User: The target is a VOC domain-containing protein: MKEAVSPFHLAIPVYNLNTCRTFYRDVLGCEEGRSSDHWVDFNFFGHQLVIHYKPKESKADLHTNPVDGKEVPVPHFGVVLSWDIFHAFAEDLKSKNIEFIIEPYTRFEGLVGEQATMFFYDPSGNALEFKAFKDMNQLFAK

The starting antibody Fv, with each chain numbered sequentially, is: VH: QVQLVQSGAEVKKPGASVKVSCKAFGYTFTDQNIHWVRQAPGQGLEWVGWISARSGSTNYAQKFQGRVTMTRDTSISTAYMELSRLRSDDTAVYYCARTHSLGLSLFIWGQGTMVTVSS VL: DIQMTQSPSSVSASVGDRVTIACRASESIKHMLNWYQQRPGKAPQLLIYAASSLESGVPSRFSGSGSGTDFTLTINSLQPEDFATYYCQQGWRRPRTFGGGTKLEIK

Here is the predicted structure of the unmutated complex.
């Protein structure tokens, strides 16, 4: 492979810095970068994720859209992993008391576009999705 | 005020079933999951399992797999735990508890429901 | 299952004393340790989460420390309302497990 994709950068609000720090560092295994009293950088699967402390303004409704008969939270973020890494990560998360929004499952099993996905929240209610394609060439397929 | 209110004490015979309710107040019920923890008289705490209030998905401790069923009714903000084939060593106070967002700790607890199993 | 071992199983102390309770995990649980207080006849109440983070409304005389396998709950300047049983609990791996408890009796 001759070219690497540039790292993505994302900043998200969190309502308890220490709780979310523990989640991304210890539960998801993300190495910390720089930090302050109000934010922490992470190496999020090769991308830069910053969690920023924000006071919670009010109780906000979680928003979802139906996808494949399931209620998918919007917005959400995450990465597309290789098939084997996705399933190993999913098994590790299951052992760590993750309370999935959508349990790891396979769509289009045995078909073109076969993919796996899982959804869960961080402690502040930010939604994460991890995805894998059986054939990575299907990532941008029509 | 956020609180969880449980059904009253139960006396059962061995082999019966019991269903304990846990009604949520003061928050959006589907935003948080409900855990169940029991405590035998004079003993420590033992985790039974949890249910997603939103989806109804469940996870049970291996010890209870096959005997416990957790359900919820989102229209009345209530979670339930049913334990079947009761034995005398199931005698305990059964608590429901709500986690902080996404399961790190059990921060709001119901008042407990005493279940006594005796001949 | 991850075993959680608390010591001592009970302690008697006077108002104003400093009390320390230990909790040890059978394997590393990183910082995923919680402390609960249970007063007689009452449900447990969360005191400390993530090893050292104080829950809102909990008096500052309570503190938690440790990581990995060895953890400590400290009560500075013990008060009459602190008469209770204290439990540690790991949230690192399924199933969640509790320590056997430490009963604090106040003279």
């Amino acid at each position: 492979m001759k070219e690497a994709v540039s790292p993505f950068h994302l900043a998200i609000p969190v309502y308890n810095l220490n709780t979310c720090r523990t989640f991304y560092r210890d539960v998801l295994g993300c190495e910390e970068g720089r930090s302050s009293d109000h934010w922490v950088d992470f190496n999020f699967f090769g991308h830069q994720l910053v969690i920023h402390y924000k006071p919670k303004e009010s109780k906000a409704d979680l928003h979802t859209n139906p996808v494949d008969g399931k209620e998918v939270p919007v917005p959400h973020f995450g990465v597309v992993l290789s098939w084997d890494i996705f399933h190993a990560f999913a098994e590790d998360l299951k052992s760590k008391n993750i309370e999935f929004i959508i349990e790891p499952y396979t769509r289009f099993e045995g078909l073109v576009g076969e993919q796996a996905t899982m959804f869960f929240y961080d402690p502040s209610g930010n939604a994460l999705e991890f995805k894998a394609f059986k054939d990575m060439n299907q990532l941008f397929a029509k | 005020q956020v609180q969880l209110v449980q059904s009253g004490a139960e006396v059962k015979k061995p082999g019966a079933s019991v269903k304990v309710s846990c009604k949520a107040f003061g928050y959006t019920f589907t935003d948080q999951n409900i855990h169940w923890v029991r405590q035998a008289p004079g003993q420590g705490l033992e985790w039974v399992g949890w249910i997603s209030a939103r989806s109804g998905s469940t996870n049970y401790a291996q010890k209870f797999q096959g005997r416990v069923t957790m359900t919820r009714d989102t229209s009345i903000s209530t979670a339930y735990m049913e334990l079947s084939r009761l034995r005398s060593d199931d005698t305990a106070v059964y608590y429901c508890a709500r986690t902080h967002s996404l399961g790190l700790s059990l921060f709001i607890w119901g008042q407990g429901t005493m279940v006594t199993v005796s001949s | 299952d991850i075993q959680m071992t608390q010591s001592p199983s009970s302690v008697s102390a006077s108002v104003g004393d400093r009390v320390t309770i230990a909790c040890r995990a059978s394997e590393s649980i990183k910082h995923m340790l919680n402390w609960y207080q249970q007063r007689p006849g009452k449900a447990p109440q969360l005191l400390i989460y993530a090893a050292s983070s104080l829950e809102s409304g909990v008096p500052s005389r309570f503190s938690g420390s440790g990581s990995g396998t060895d953890f400590t709950l400290t009560i500075n300047s013990l008060q009459p309302e602190d008469f209770a049983t204290y439990y540690c609990q790991q949230g690192w791996r399924r199933p969640r497990t509790f320590g056997g408890g430490t009963k604090l009796e106040i003279k």

Expert: All structures and outcomes here are computed predictions, with no binding measurements behind them.

User: Light Arg93, in CDR-L3, forms a salt bridge with target Asp92, hydrogen bonds to Ser95, rests against Ser95 and Lys96, and bonds through its backbone to Asn97. What does light Arg93→Lys do?

Expert: This variant is predicted to bind worse than the start, so arginine stays. No reliable pose emerges, which leaves lysine's contacts unknown. Since the positive charge is preserved, arginine's longer reach or its broad hydrogen-bonding tip probably matters too.

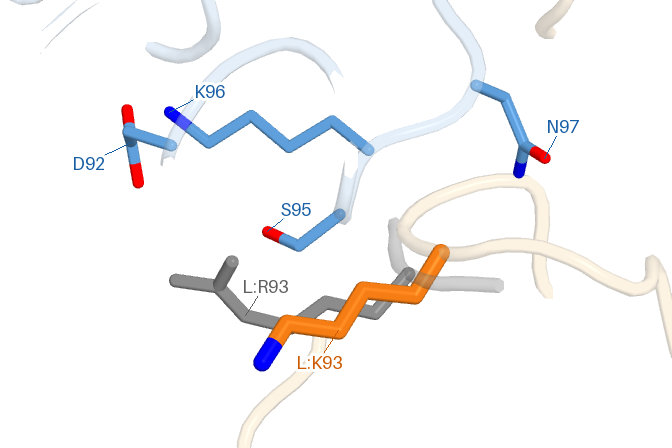
Light Arg93→Lys, with the old side chain in gray, the new one in orange, and target Asp92, Ser95, Lys96 and Asn97 in blue. Each close-up shows one of several predicted models, with close polar atoms joined by dashes; the text counts only contacts that most of the models share.

User: Heavy His35, in CDR-H1, hydrogen bonds to target Glu99. What about heavy His35→Arg?

Expert: Predicted binding is about the same, and the start remains the best design so far. Arginine makes a salt bridge with Glu99, and some packing appears elsewhere. However, light His31 loses its hydrogen bond to target Asp26, and heavy Asp31 approaches the similarly charged target Asp61. These effects may cancel.

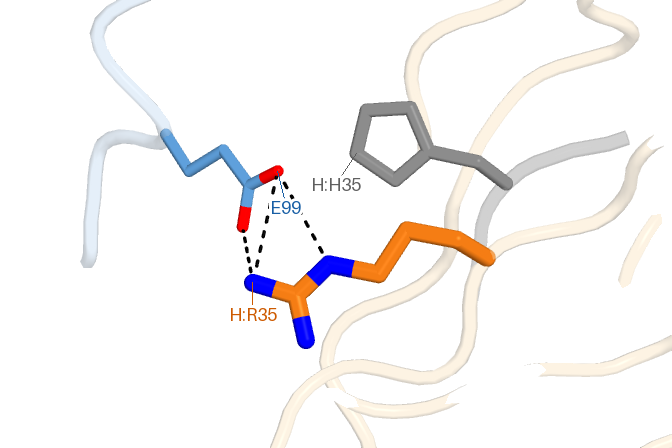
Heavy His35→Arg beside target Glu99.

User: Heavy Leu102, in CDR-H3, lies against target Tyr121, Asp122 and Pro123, while light Met32, in CDR-L1, touches target Val27. How does heavy Leu102→Pro / light Met32→Leu fare?

Expert: The pair is predicted to bind better, and both changes carry forward. Proline touches only Pro123, whereas the new leucine meets Thr22, Asp26 and Val27 on a target helix. Light Arg94 also gains a hydrogen bond to the backbone of target Lys96. A branched side chain may fit that helix more snugly, but this variant cannot separate the two changes.

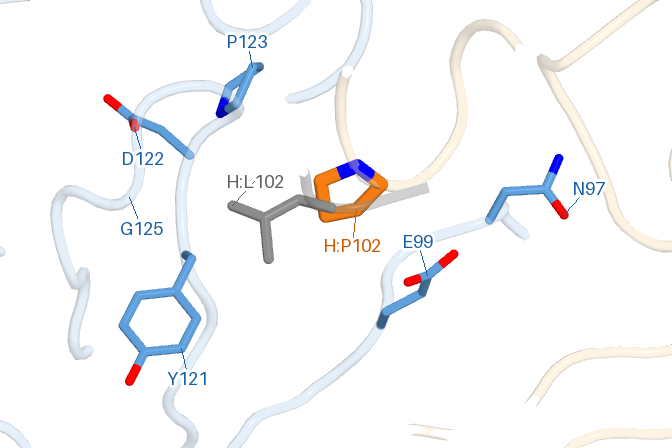
Heavy Leu102→Pro with target residues including Tyr121, Asp122 and Pro123.

User: Light Leu32 now sits against target Thr22, Asp26 and Val27. What happens with light Leu32→His?

Expert: It is predicted to bind worse than the best design so far, so leucine is kept. Histidine still touches Thr22 and Asp26 and hydrogen bonds to the latter, but the Val27 contact disappears, as does light His31's bond to Asp26. The variant seems to trade one polar bond for another while giving up nonpolar packing.

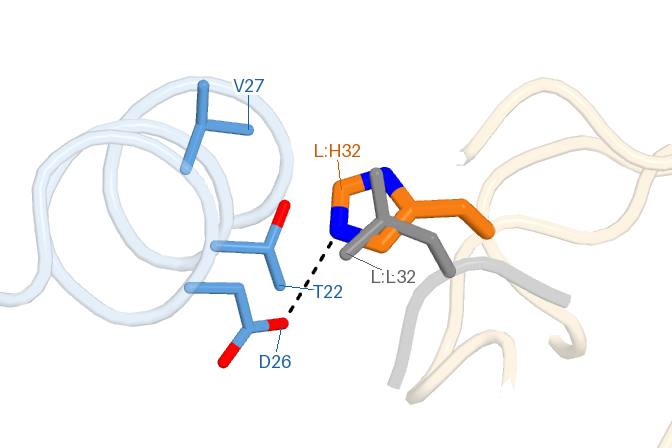
Light Leu32→His with target Thr22, Asp26 and Val27.

User: Light Arg94, in CDR-L3, hydrogen bonds to the target backbone at Lys94, Lys96 and Ile98, pairs backbone to backbone with Ser95, and touches Asn97. What follows from light Arg94→Thr?

Expert: The prediction is far worse binding, and the change is dropped. The complex is too uncertain to assign contacts. Threonine is probably too short to replace an arginine that reaches the backbone oxygens where a target helix runs into a loop.

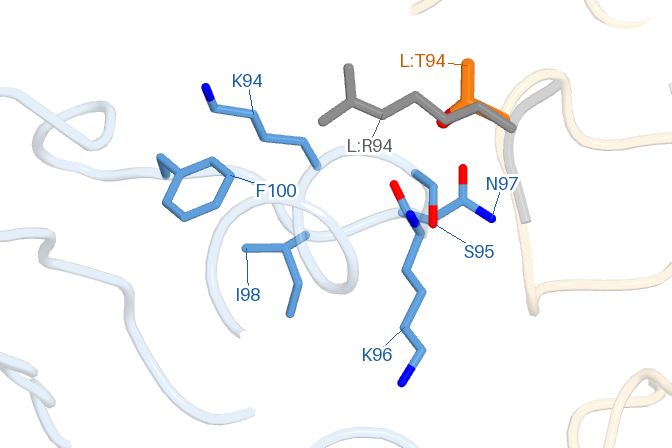
Light Arg94→Thr, laid onto the earlier design's pose, with target Lys94 through Ile98 and Phe100.

User: Light Arg93 still engages target Asp92, Ser95, Lys96 and Asn97. How about light Arg93→Leu?

Expert: With leucine, the antibody is predicted to bind far worse, so arginine remains. There is no dependable pose to inspect, but a nonpolar side chain can supply neither the salt bridge to Asp92 nor the hydrogen bond to Ser95, which likely explains the loss.

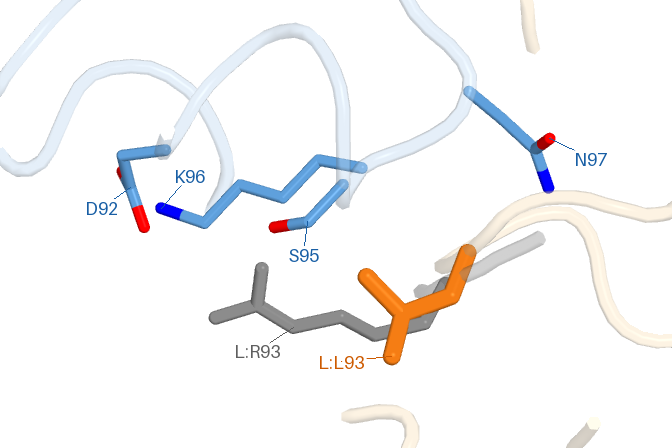
Light Arg93→Leu with target Asp92, Ser95, Lys96 and Asn97.

User: And light Arg93→Gln, replacing the arginine that makes those same contacts?

Expert: This too is predicted to bind far worse and is set aside. Its placement on the target is unresolved. Glutamine can hydrogen bond but is shorter and uncharged, suggesting that polarity alone is insufficient here.

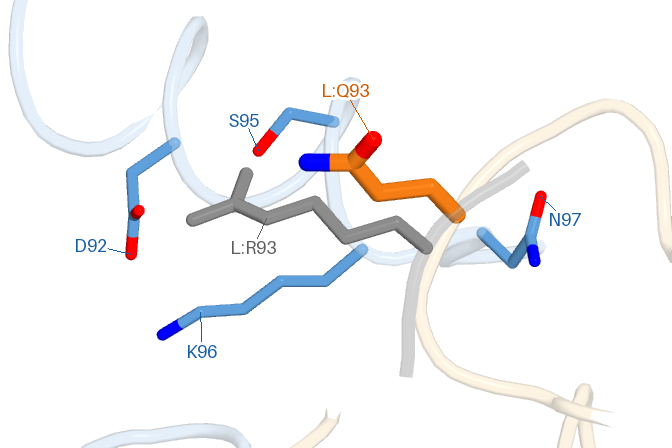
Light Arg93→Gln with target Asp92, Ser95, Lys96 and Asn97.

User: Heavy Gln32, in CDR-H1, has no consistent contact with the target. What does heavy Gln32→Arg do?

Expert: It is predicted to bind better and joins the best design so far. Arginine only grazes target Glu99, while heavy Asn33 and His35 lose their hydrogen bonds to that residue and heavy Trp50 loses contact with it. Light Arg93 also comes close to the positive target Lys96. Attraction to Glu99 may help, but the contacts do not explain the gain.

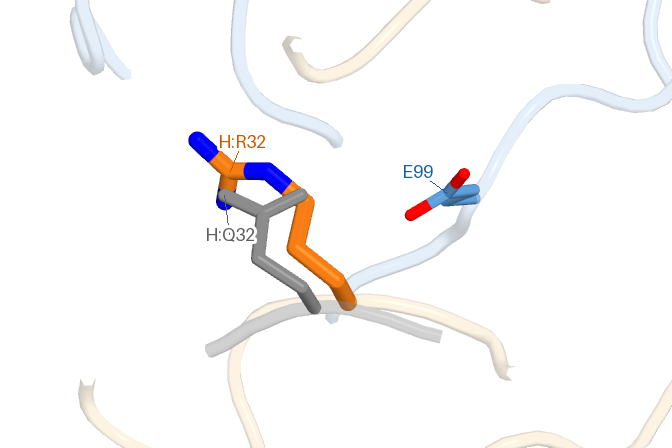
Heavy Gln32→Arg near target Glu99, with the old binder laid onto the new pose.

User: In this design, heavy Pro102 rests on target Tyr121, Asp122 and Pro123. What about the reversal, heavy Pro102→Leu?

Expert: Binding is predicted to be essentially unchanged, so proline stays. Leucine contacts target Thr19, Phe23 and Pro123, and light His31 adds a backbone hydrogen bond to target Asp26. Either nonpolar residue appears adequate. That hints that light Leu32 drove the earlier paired gain, although the surrounding design now differs.

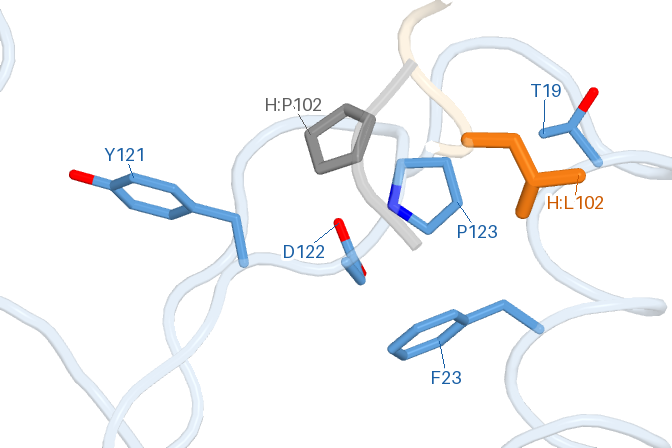
Heavy Pro102→Leu with target Thr19, Phe23, Tyr121, Asp122 and Pro123.

User: In CDR-L1, light His31 hydrogen bonds to target Arg25 and Asp26 and leans on Arg25, while light Leu32 touches target Thr22 and Val27. What comes of light His31→Gln / Leu32→Asn?

Expert: Worse binding is predicted, and neither change is kept. Glutamine retains only the bond to Arg25, and asparagine scarcely reaches Thr22. Losing the Asp26 bond, the nonpolar packing, or both could be responsible.

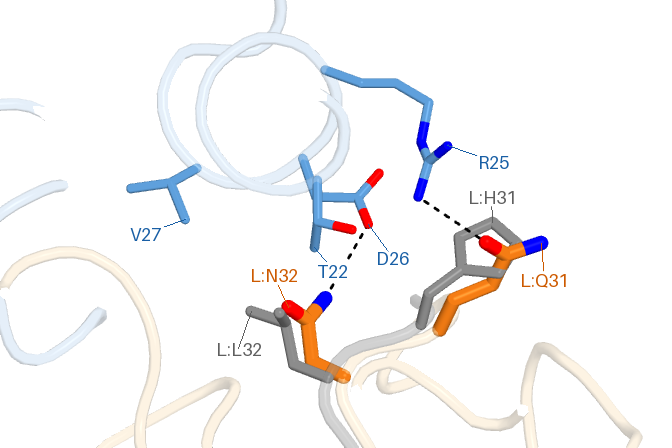
Light His31→Gln / Leu32→Asn with target Thr22, Arg25, Asp26 and Val27.

User: Light Ser53, in CDR-L2, hydrogen bonds to target Asn18. How does light Ser53→Lys compare?

Expert: The variant is predicted to bind far worse, so serine is retained. No trustworthy arrangement of the complex results. A long, charged side chain may not fit where little serine bonds to the start of the target helix.

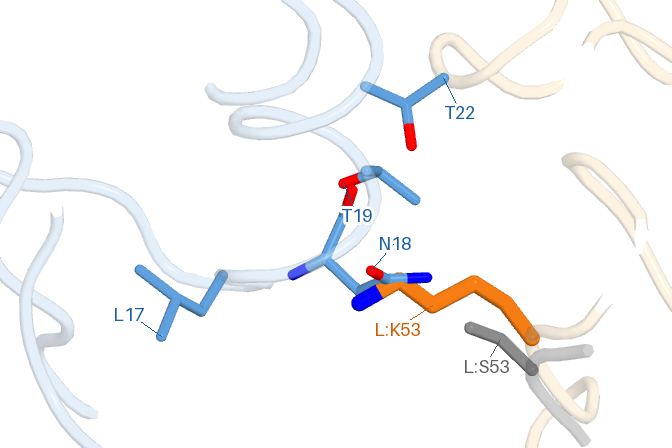
Light Ser53→Lys, laid onto the earlier design's pose, with target Leu17, Asn18, Thr19 and Thr22.

User: Light Arg93 currently pairs with target Asp92, hydrogen bonds to Ser95, and lies against Ser95 and the like-charged Lys96. What happens with light Arg93→Gly?

Expert: Far worse binding is expected, and the best design so far stands. The pose shifts, with glycine merely brushing Ser95. Removing the side chain plausibly removes an anchor that positions the antibody.

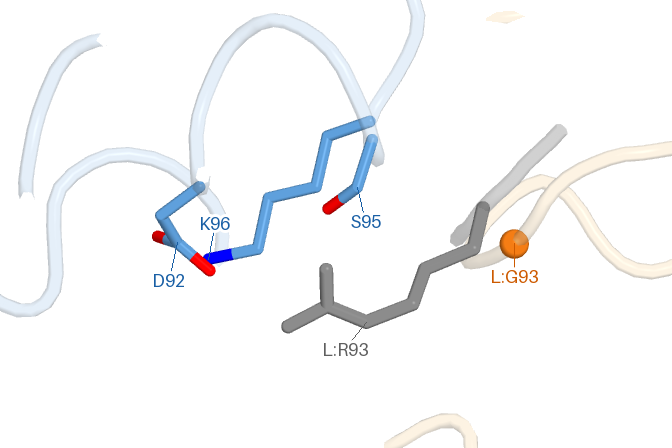
Light Arg93→Gly with target Asp92, Ser95 and Lys96.

User: Starting from those same arginine contacts, what does light Arg93→His do?

Expert: It is predicted to bind worse, though the drop is smaller than with glycine, and arginine stays. Histidine keeps the hydrogen bond to target Ser95 and the packing against Ser95 and Lys96, but lacks the Asp92 salt bridge. The retained contacts probably soften the loss.

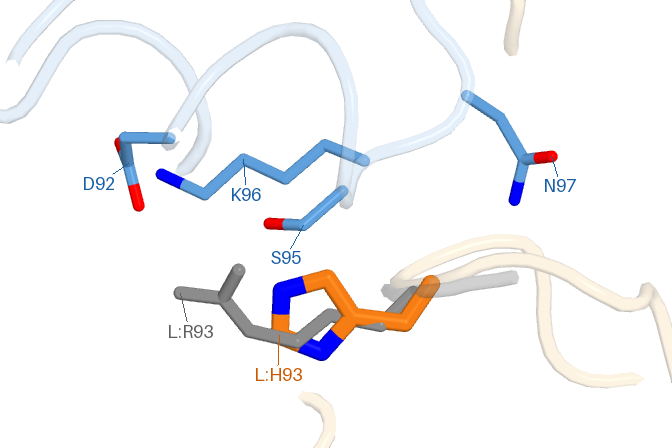
Light Arg93→His with target Asp92, Ser95, Lys96 and Asn97.

User: Heavy Leu106, in CDR-H3, makes no lasting target contact. What about heavy Leu106→Met?

Expert: This variant is predicted to bind better, and the change is kept. Methionine lightly touches target Thr19. Elsewhere, light His31 gains a backbone hydrogen bond to target Asp26, and light Arg93 stops packing against target Ser95. The flexible side chain may let nearby loops settle, though so faint a contact leaves the cause uncertain.

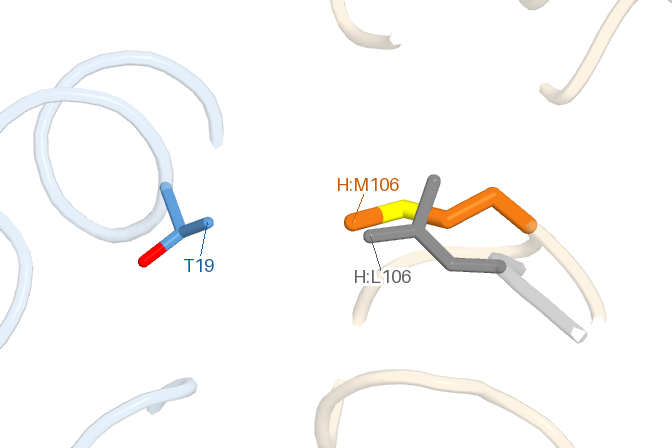
Heavy Leu106→Met beside target Thr19.

User: Which design is best overall?

Expert: It carries heavy Gln32→Arg / Leu102→Pro / Leu106→Met and light Met32→Leu. It is predicted to bind far better than the start, with a confidently modelled interface.

Its sequence is: VH: QVQLVQSGAEVKKPGASVKVSCKAFGYTFTDRNIHWVRQAPGQGLEWVGWISARSGSTNYAQKFQGRVTMTRDTSISTAYMELSRLRSDDTAVYYCARTHSPGLSMFIWGQGTMVTVSS VL: DIQMTQSPSSVSASVGDRVTIACRASESIKHLLNWYQQRPGKAPQLLIYAASSLESGVPSRFSGSGSGTDFTLTINSLQPEDFATYYCQQGWRRPRTFGGGTKLEIK

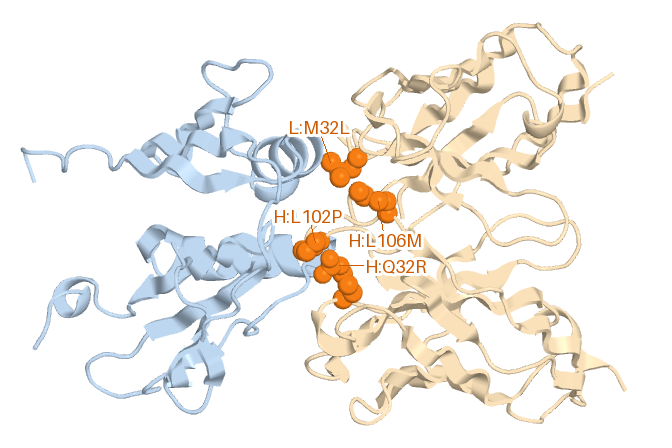
The whole final complex, with the target in pale blue, the binder in pale orange, and side chains that differ from the start as orange spheres.

User: What does this target want from a binder?

Expert: The predictions favor arginine at light 93, reaching target Asp92 and Ser95, and at light 94, along the target backbone near Ser95. Along the target's Asn18 to Val27 stretch, they favor a small hydrogen-bonding serine at light 53 and a nonpolar leucine at light 32. Light His31 bonds to target Arg25 and Asp26, though no variant isolates its contribution.

On the heavy chain, position 102 accepts proline or leucine against target Pro123. Arginine at 32 and methionine at 106 are favored despite little direct contact, while a salt bridge from 35 to target Glu99 brings no net predicted gain.

The predictions argue against replacing light Arg93, even with lysine, shortening light Arg94 to threonine, putting lysine at light 53, or making light 32 polar.